# Editing a nanobody against a SnoaL-like protein

The target is a SnoaL-like domain-containing protein from Actinomycetes. The site spans helices, strands and loops, with a largely hydrophobic patch bordered by polar residues.

Target sequence: MREEIVEALAEVASALDRRDWEALGASFTDDAEGYSASGRDAIVAVVRAHLGGCGPSQHLLGNHRIEIDGDTARSLTYGRVHHVAADGDAVYECFGEYDDRWVRSPGGWRLTRRVFTVSYELGDRAVLQPG

Starting nanobody: QLQLVESGGGLVQAGGSLRLSCTASGFTAGMGWFRQGPGKEREFVASIIWNGGSTYYADSVKGRFTISRDNAKNTLYLQMNSLKSEDTAVYYCAAAGLEGSLRTGNGVYWGKGTRVTVSS

Computed backbone of the complex, before any changes:
């Protein structure tokens, strides 16, 4: 149960870094909220418009705290996200915490809500503007 | 770098209306308005998600203010009706990328602000 959510978190992080929009969408319920968007298709669209226009990233997750209540769950996960500019040496790192809500489905756990709260930032925020 | 440019502030009589605008120079995931009254801390006013589906309002403005955005123009609006003297403040446009939160104000980009003065 707990390890299934840890694997689901890793799958979301990998999909983001691989720019695998189909896999990203599959991690959310149809009516999910996150990334300042409502609904699976809107979430994928806003992430694609942003990260898809940026250089490489790596989402490294850890310090998982997971509470499971039947077919629902909440996870708090540290996220360290490193971004490199598409056409140069500039970097940006963001450090924060994902507050995630999950529901169990036949295909596994899916996100119903994701909120990321930034603890601090390093580098050049311009790296995060899509080119 | 992402830039936010507010406009539409001014002097208005109580009971009047103003419309604020904020144009973003790049992509934003969420946008919102904060305000800072004389001698007060900056406070949340309203926010809207990228596709306009969900809006959020502070209790003090609910029913009087309406937030909207035009993604084609990268422009955020705040329609302020039934203005009161306590609405006097500098109003700041705020935007969050994927790594920020308008709910907390954490990791957001800020505009320079536009002054709204409501006279009795």
């Amino acid at each position: 149960m707990r390890e299934e959510i840890v694997e689901a978190l890793a799958e979301v992080a990998s999909a983001l870094d691989r720019r695998d929009w189909e896999a990203l969408g599959a991690s959310f319920t149809d009516d999910a909220e996150g990334y300042s968007a409502s609904g699976r298709d809107a979430i994928v669209a806003v992430v694609r418009a942003h990260l898809g226009g940026c250089g490489p990233s790596q989402h490294l997750l850890g310090n998982h705290r997971i509470e499971i209540d039947g077919d629902t769950a909440r996870s708090l996960t540290y996220g360290r996200v490193h971004h490199v500019a598409a056409d140069g040496d500039a970097v940006y790192e963001c450090f924060g915490e994902y507050d995630d809500r999950w529901v169990r489905s036949p295909g596994g756990w899916r996100l119903t809500r994701r909120v990321f709260t930034v603890s601090y930032e390093l580098g050049d925020r311009a790296v995060l503007q899509p080119g | 770098q992402l830039q936010l440019v507010e406009s539409g502030g001014g002097l208005v009589q109580a009971g009047g209306s103003l419309r604020l605008s904020c144009t973003a120079s790049g992509f934003t995931a969420g946008m919102g308005w904060f305000r800072q009254g004389p001698g007060k801390e900056r406070e949340f006013v309203a926010s809207i998600i990228w596709n306009g589906g969900s809006t959020y309002y502070a209790d003090s403005v609910k029913g009087r203010f309406t937030i909207s955005r035009d993604n084609a123009k990268n422009t955020l609006y705040l329609q302020m009706n039934s203005l009161k003297s306590e609405d006097t403040a500098v109003y700041y446009c705020a935007a969050a990328g994927l790594e920020g939160s308008l709910r907390t104000g954490n990791g957001v980009y800020w505009g320079k602000g536009t002054r709204v003065t409501v006279s009795s």

All structures and outcomes here are computed rather than measured, and each effect comes from comparing predicted interfaces. Residues are numbered sequentially along each chain, without an antibody numbering scheme.

At the start, all three of the nanobody's binding loops reach the target. CDR1 lies against the target's Ala49 and C-terminal tail, CDR2 against Ser36, Ala37, Ala45 and Val46, and CDR3 across a surface that includes Tyr35, Phe116 and Arg125. Each mutant adds one edit to the best design so far and is compared with it.

## G30Q

Glutamine in place of Gly30, in CDR1, is predicted to bind far worse. The glycine only grazes the target's Ser36, and the mutant has no reliably predicted pose. There may be too little room here for a long side chain. Gly30 stays.

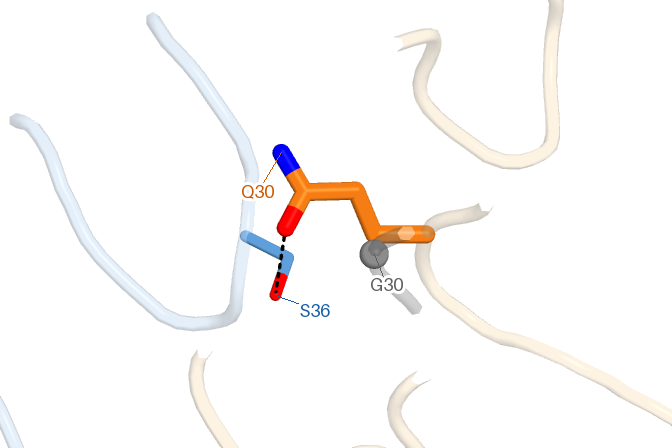
G30Q beside the target's Ser36, with the old residue in gray, the new one in orange and target residues in blue. Throughout, dashed lines are the polar contacts of just the one model drawn; the text goes by what most predictions agree on, which may be fewer bonds.

## E99F

Changing Glu99 in CDR3 to phenylalanine ranks better. The glutamate rests against the target's Cys94 and Phe116; the ring keeps both and also reaches Tyr92, Val118 and Arg125. This mostly nonpolar patch probably suits an aromatic group better than a charge. Elsewhere, the binder's Ala29 meets the target's Val46, while its Val108 loses a backbone hydrogen bond to Arg125. The edit is carried forward.

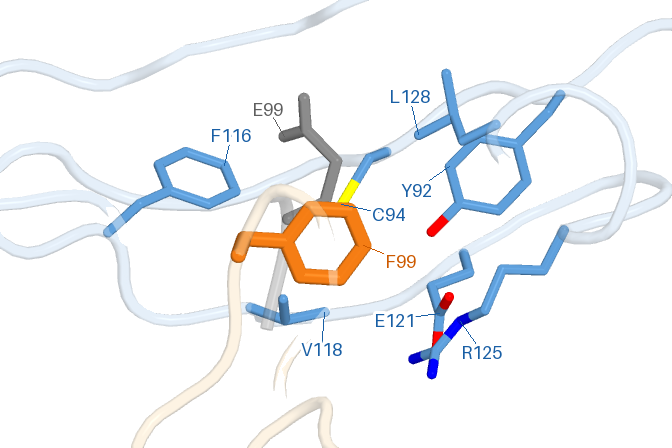
E99F among target residues including Tyr92, Cys94, Phe116, Val118 and Arg125.

## L98P

Proline at the neighboring Leu98 is strongly disfavored by the calculation. Leucine nestles among the target's Tyr35, Val47, His50 and Leu51, and its backbone hydrogen-bonds to His50. The mutant cannot be placed with confidence. Proline has less reach and restricts the backbone, so both packing and loop shape may suffer. Leucine is kept.

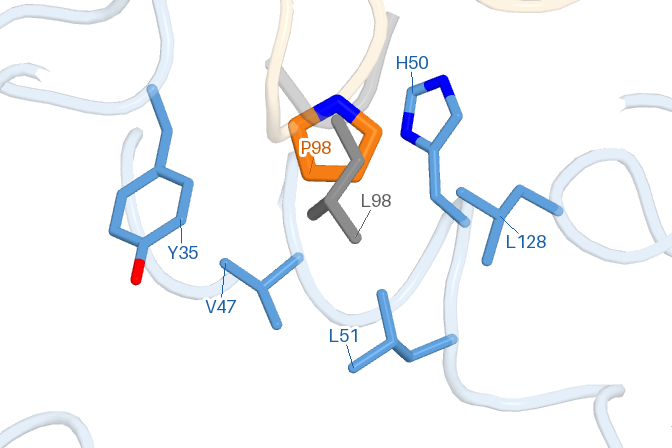
L98P with the target's Tyr35, Val47, His50 and Leu51.

## Y109Q

Predicted affinity is much lower when Tyr109, at the end of CDR3, becomes glutamine. The tyrosine lies against the target's Arg125 and hydrogen-bonds to Gln129. Glutamine can form hydrogen bonds but has no ring to offer the arginine, which may be why no dependable pose emerges. The edit is dropped.

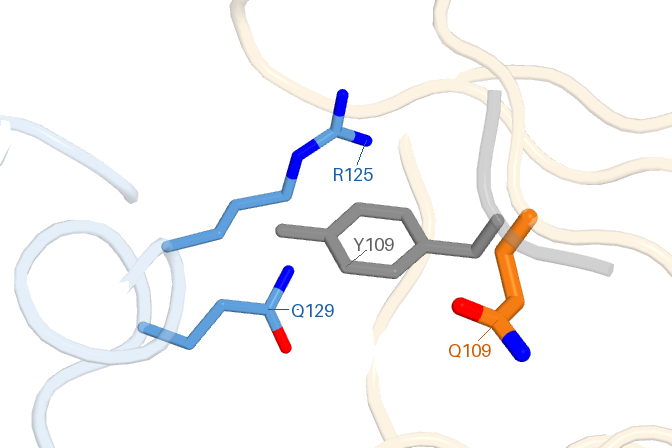
Y109Q with the target's Arg125 and Gln129.

## Y109T

Threonine at the same position also ranks far worse, and its placement is uncertain. It retains a hydroxyl, but on a side chain probably too short to reproduce tyrosine's contacts with the target's Arg125 and Gln129. Both results suggest that polarity alone is not enough, and Tyr109 stays.

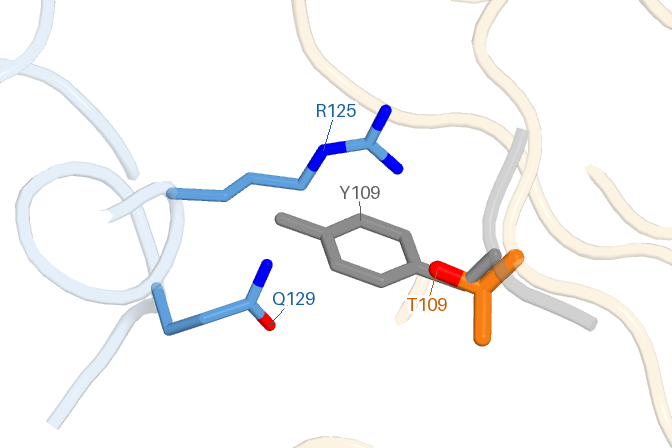
Y109T beside the target's Arg125 and Gln129.

## A96N

The predicted effect of asparagine at Ala96, early in CDR3, is positive. Alanine merely brushes the target's Ser36, whereas the new amide hydrogen-bonds to it, a plausible source of the gain.

Other contacts shift too. The binder's Phe99 trades the target's Arg125 for Leu128, and Val108 regains its backbone bond to Arg125. The binder's Ala29 leaves the target's Val46, and Leu98 loses its backbone bond to His50. Asn96 joins Phe99 in the best design so far.

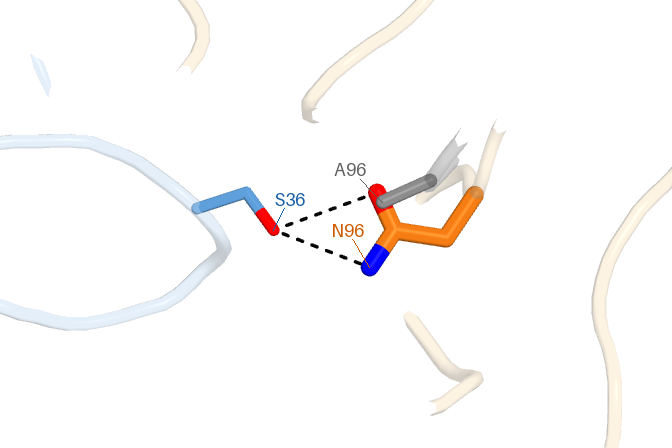
A96N next to the target's Ser36.

## L98H

With histidine replacing Leu98, the nanobody is predicted to bind far worse. Leucine's fit against the target's Tyr35, Val47, His50 and Leu51 gives way to an uncertain pose. A flat, polar ring is likely a poor substitute for a branched hydrocarbon here. The edit is set aside.

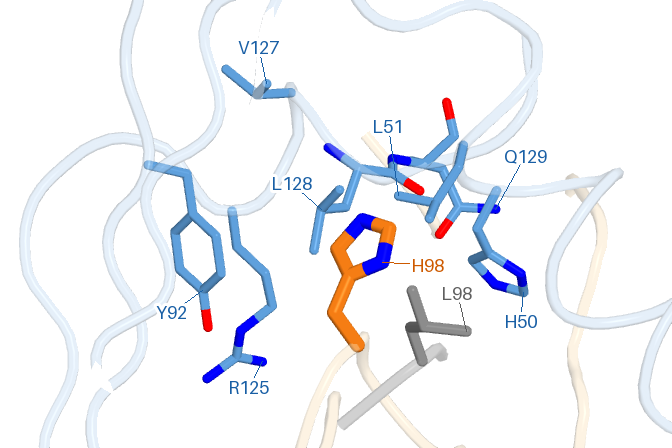
L98H laid onto the earlier design's pose, with target residues including His50, Leu51, Tyr92 and Leu128.

## I49N

Asparagine at Ile49, in CDR2, is favored by the calculation. Isoleucine leans on the target's Ser36, Ala37 and Ser38. Asparagine still touches Ser36 and Ala37 and now hydrogen-bonds to Ser38, so this serine-rich loop seems to prefer a polar partner. The edit is kept, although the binder's Val108 again loses its bond to the target's Arg125.

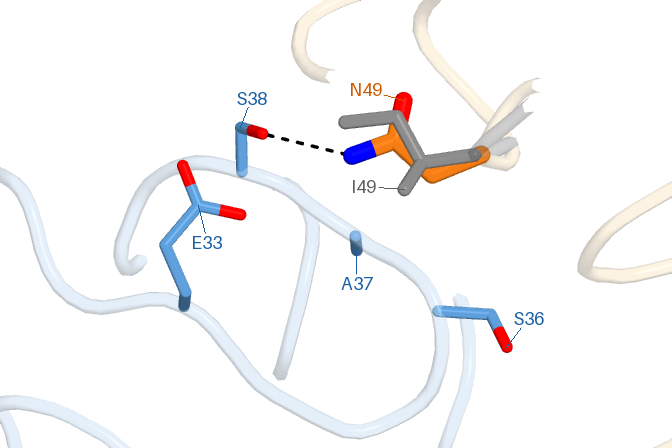
I49N with the target's Glu33, Ser36, Ala37 and Ser38.

## W50G

Reducing Trp50 in CDR2 to glycine has a large negative predicted effect. The backbone-to-backbone hydrogen bond with the target's Ser36 survives, but the packing against the helix residues Ala42, Ala45 and Val46 disappears. The binder's Ala29 picks up contact with Val46, apparently too little to compensate. Glycine may also loosen the loop. Trp50 remains.

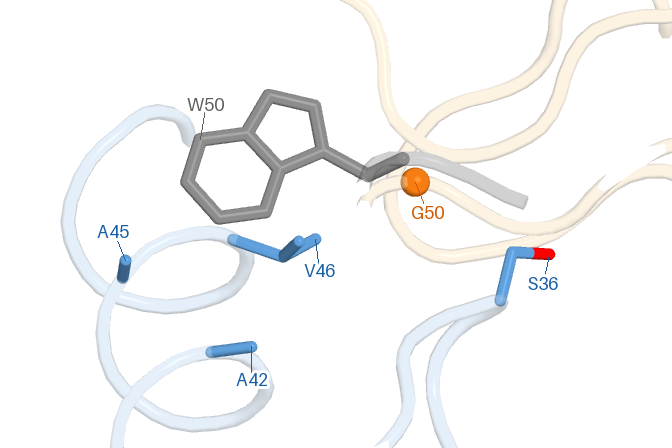
W50G with the target's Ser36, Ala42, Ala45 and Val46.

## G30K

Lysine at Gly30 ranks far worse. Where glycine sits lightly beside the target's Ser36, lysine leaves the complex without a trustworthy pose. As with glutamine, crowding or a changed CDR1 shape could be responsible, though the slight original contact cannot settle it. Glycine is retained.

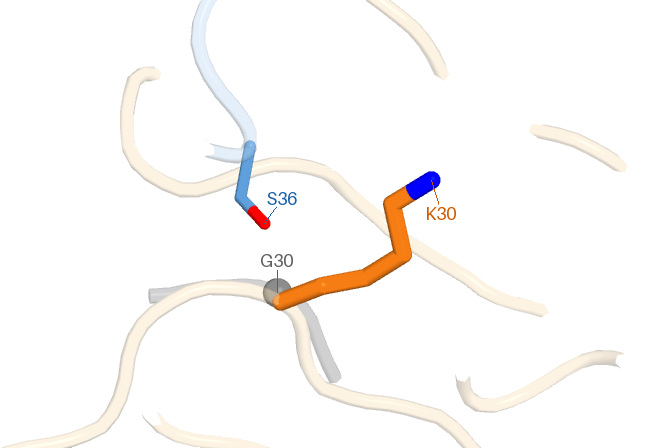
G30K near the target's Ser36.

## S54K

Predicted affinity is about the same when Ser54, in CDR2, becomes lysine. Serine's hydrogen bond to the target's Glu33 is exchanged for packing against that residue. Opposite charges might be expected to help, but no salt bridge appears in the model. The best design so far keeps serine.

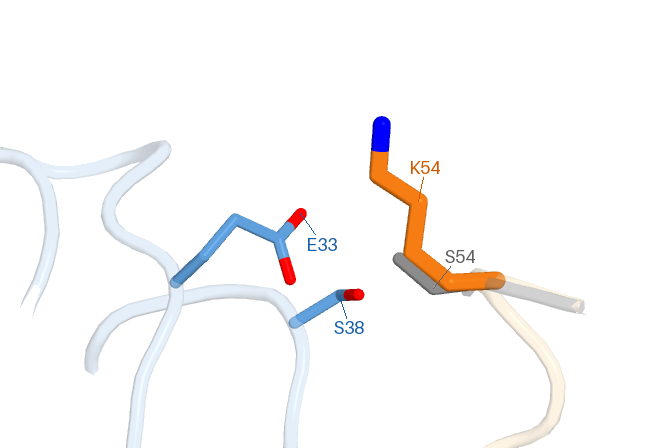
S54K with the target's Glu33 and Ser38.

## L98H with Asn49 present

Histidine at Leu98, now in the design carrying Asn49, is again heavily disfavored by the calculation. Here leucine touches the target's Val46 as well as Tyr35, Val47, His50 and Leu51, while the mutant finds no convincing placement. The CDR2 edit does not seem to relax this patch's preference, and leucine stays.

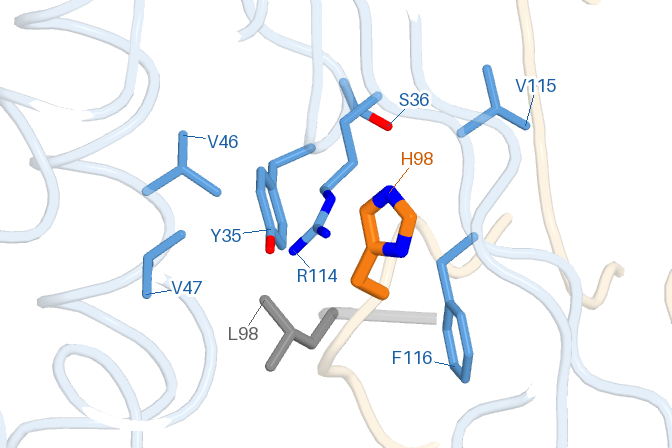
L98H with target residues including Tyr35, Val46, Val47 and Phe116.

## N51S

Shortening Asn51 in CDR2 to serine gives a mutant predicted to bind much worse. Both residues hydrogen-bond to the backbone of the target's Ser38, but only asparagine also fits snugly against Ser38 and Ala42. That packing may matter more than its modest appearance suggests, since keeping the bond is not enough. Asn51 is retained.

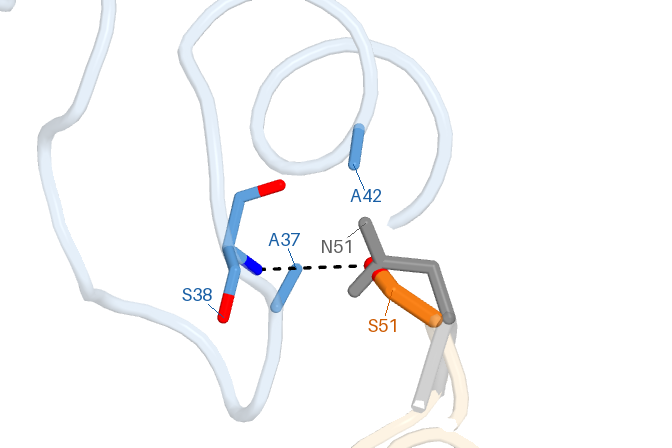
N51S with the target's Ala37, Ser38 and Ala42.

## N96Q

Lengthening Asn96 to glutamine ranks far worse. Asparagine hydrogen-bonds to the target's Ser36; with the same amide one carbon farther out, no reliable complex is predicted. Since the smaller alanine was accommodated, limited space is a reasonable explanation. Asn96 stays.

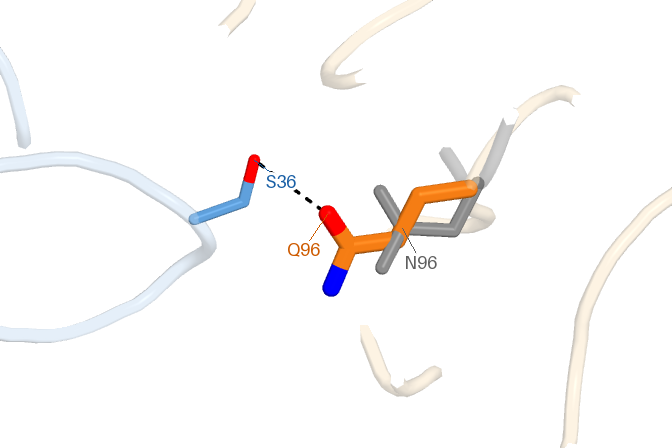
N96Q beside the target's Ser36.

## L98P with Asn49 and Asn96 present

The predicted effect of proline at Leu98 is strongly negative in this background too. Leucine covers the target's Tyr35, Val46, Val47, His50 and Leu51, whereas the mutant's position is unresolved. The hydrogen bonds added elsewhere appear unable to offset the change, and it is discarded.

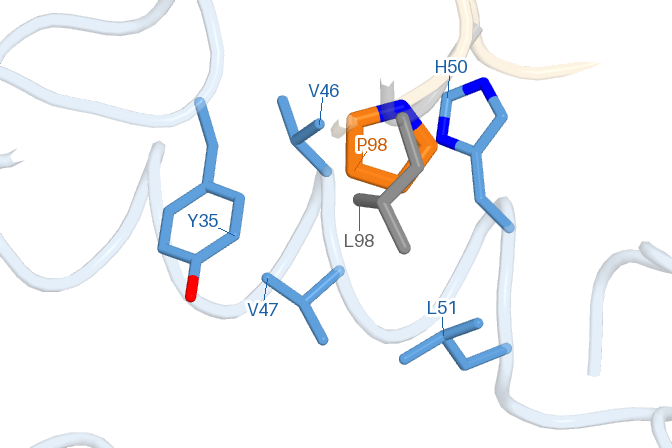
L98P with the target's Tyr35, Val46, Val47, His50 and Leu51.

## W50H

Histidine in place of Trp50 ranks about the same. It preserves the backbone bond with the target's Ser36 and the contact with Val46, while giving up Ala42 and Ala45. Set beside the glycine result, this suggests that a smaller ring reaching Val46 is sufficient. With no clear gain, tryptophan stays.

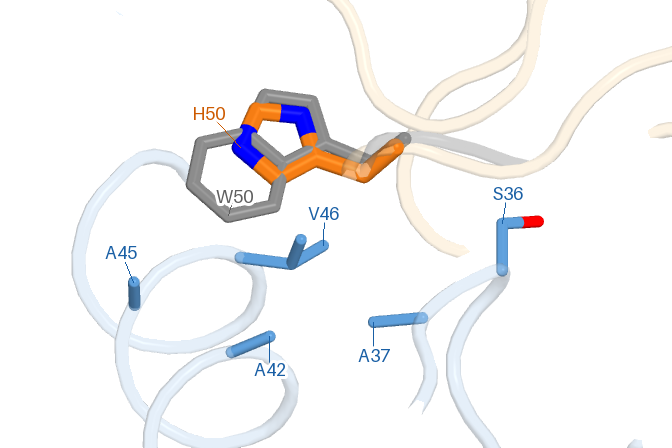
W50H with the target's Ser36, Ala37, Ala42, Ala45 and Val46.

## L102V

Predicted affinity is higher with valine at Leu102 in CDR3. Neither residue makes steady contact with the target, so direct contacts do not explain the result. Nearby, the binder's Phe99 exchanges the target's Val118 for Val81. The binder's Asn106 gains packing against Thr117 and a hydrogen bond to the backbone of Val118. Valine may therefore act by adjusting the loop's shape. The edit is kept.

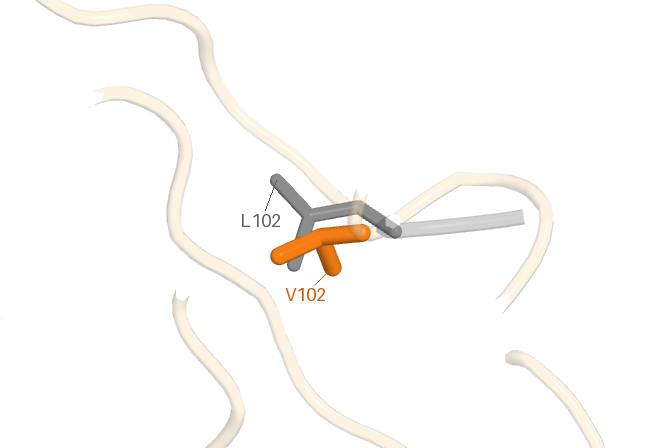
L102V, with no target residue close enough to be drawn.

## I49N, A96N, E99F and L102V together

The best design overall carries these four edits. It ranks far better than the start, and its interface is predicted with confidence.

Final sequence: QLQLVESGGGLVQAGGSLRLSCTASGFTAGMGWFRQGPGKEREFVASINWNGGSTYYADSVKGRFTISRDNAKNTLYLQMNSLKSEDTAVYYCAANGLFGSVRTGNGVYWGKGTRVTVSS

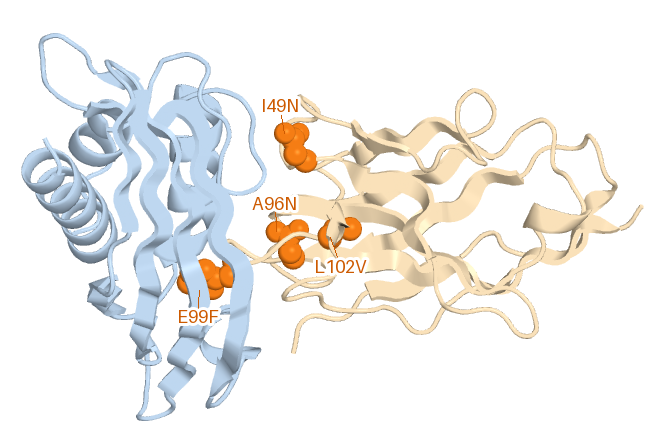
The final complex, with the target in pale blue, the binder in pale orange and the side chains changed by I49N, A96N, E99F and L102V as orange spheres.

## What this target wants from a binder

The predictions favor a hydrophobic center in CDR3: leucine at 98 against the target's Tyr35 and the helix from Val46 to Leu51, and phenylalanine at 99 against Val81, Cys94, Phe116 and Leu128. Along the target's Ser36 to Ser38 loop, they favor short amides, with asparagine at binder positions 49, 51 and 96.

Rings are preferred at binder position 50, where tryptophan or histidine meets the target's Val46, and at 109, where tyrosine meets Arg125. Valine is favored over leucine at 102, probably indirectly. The binder's Phe27 and Asn106 also contribute contacts, though neither was varied.

The calculations argue against long side chains at 30, glycine at 50, serine at 51, glutamine at 96, proline or histidine at 98, and smaller polar replacements at 109. Overall, they favor nonpolar groups on the nonpolar patch and hydrogen-bonding groups of closely matched length along the serine loop.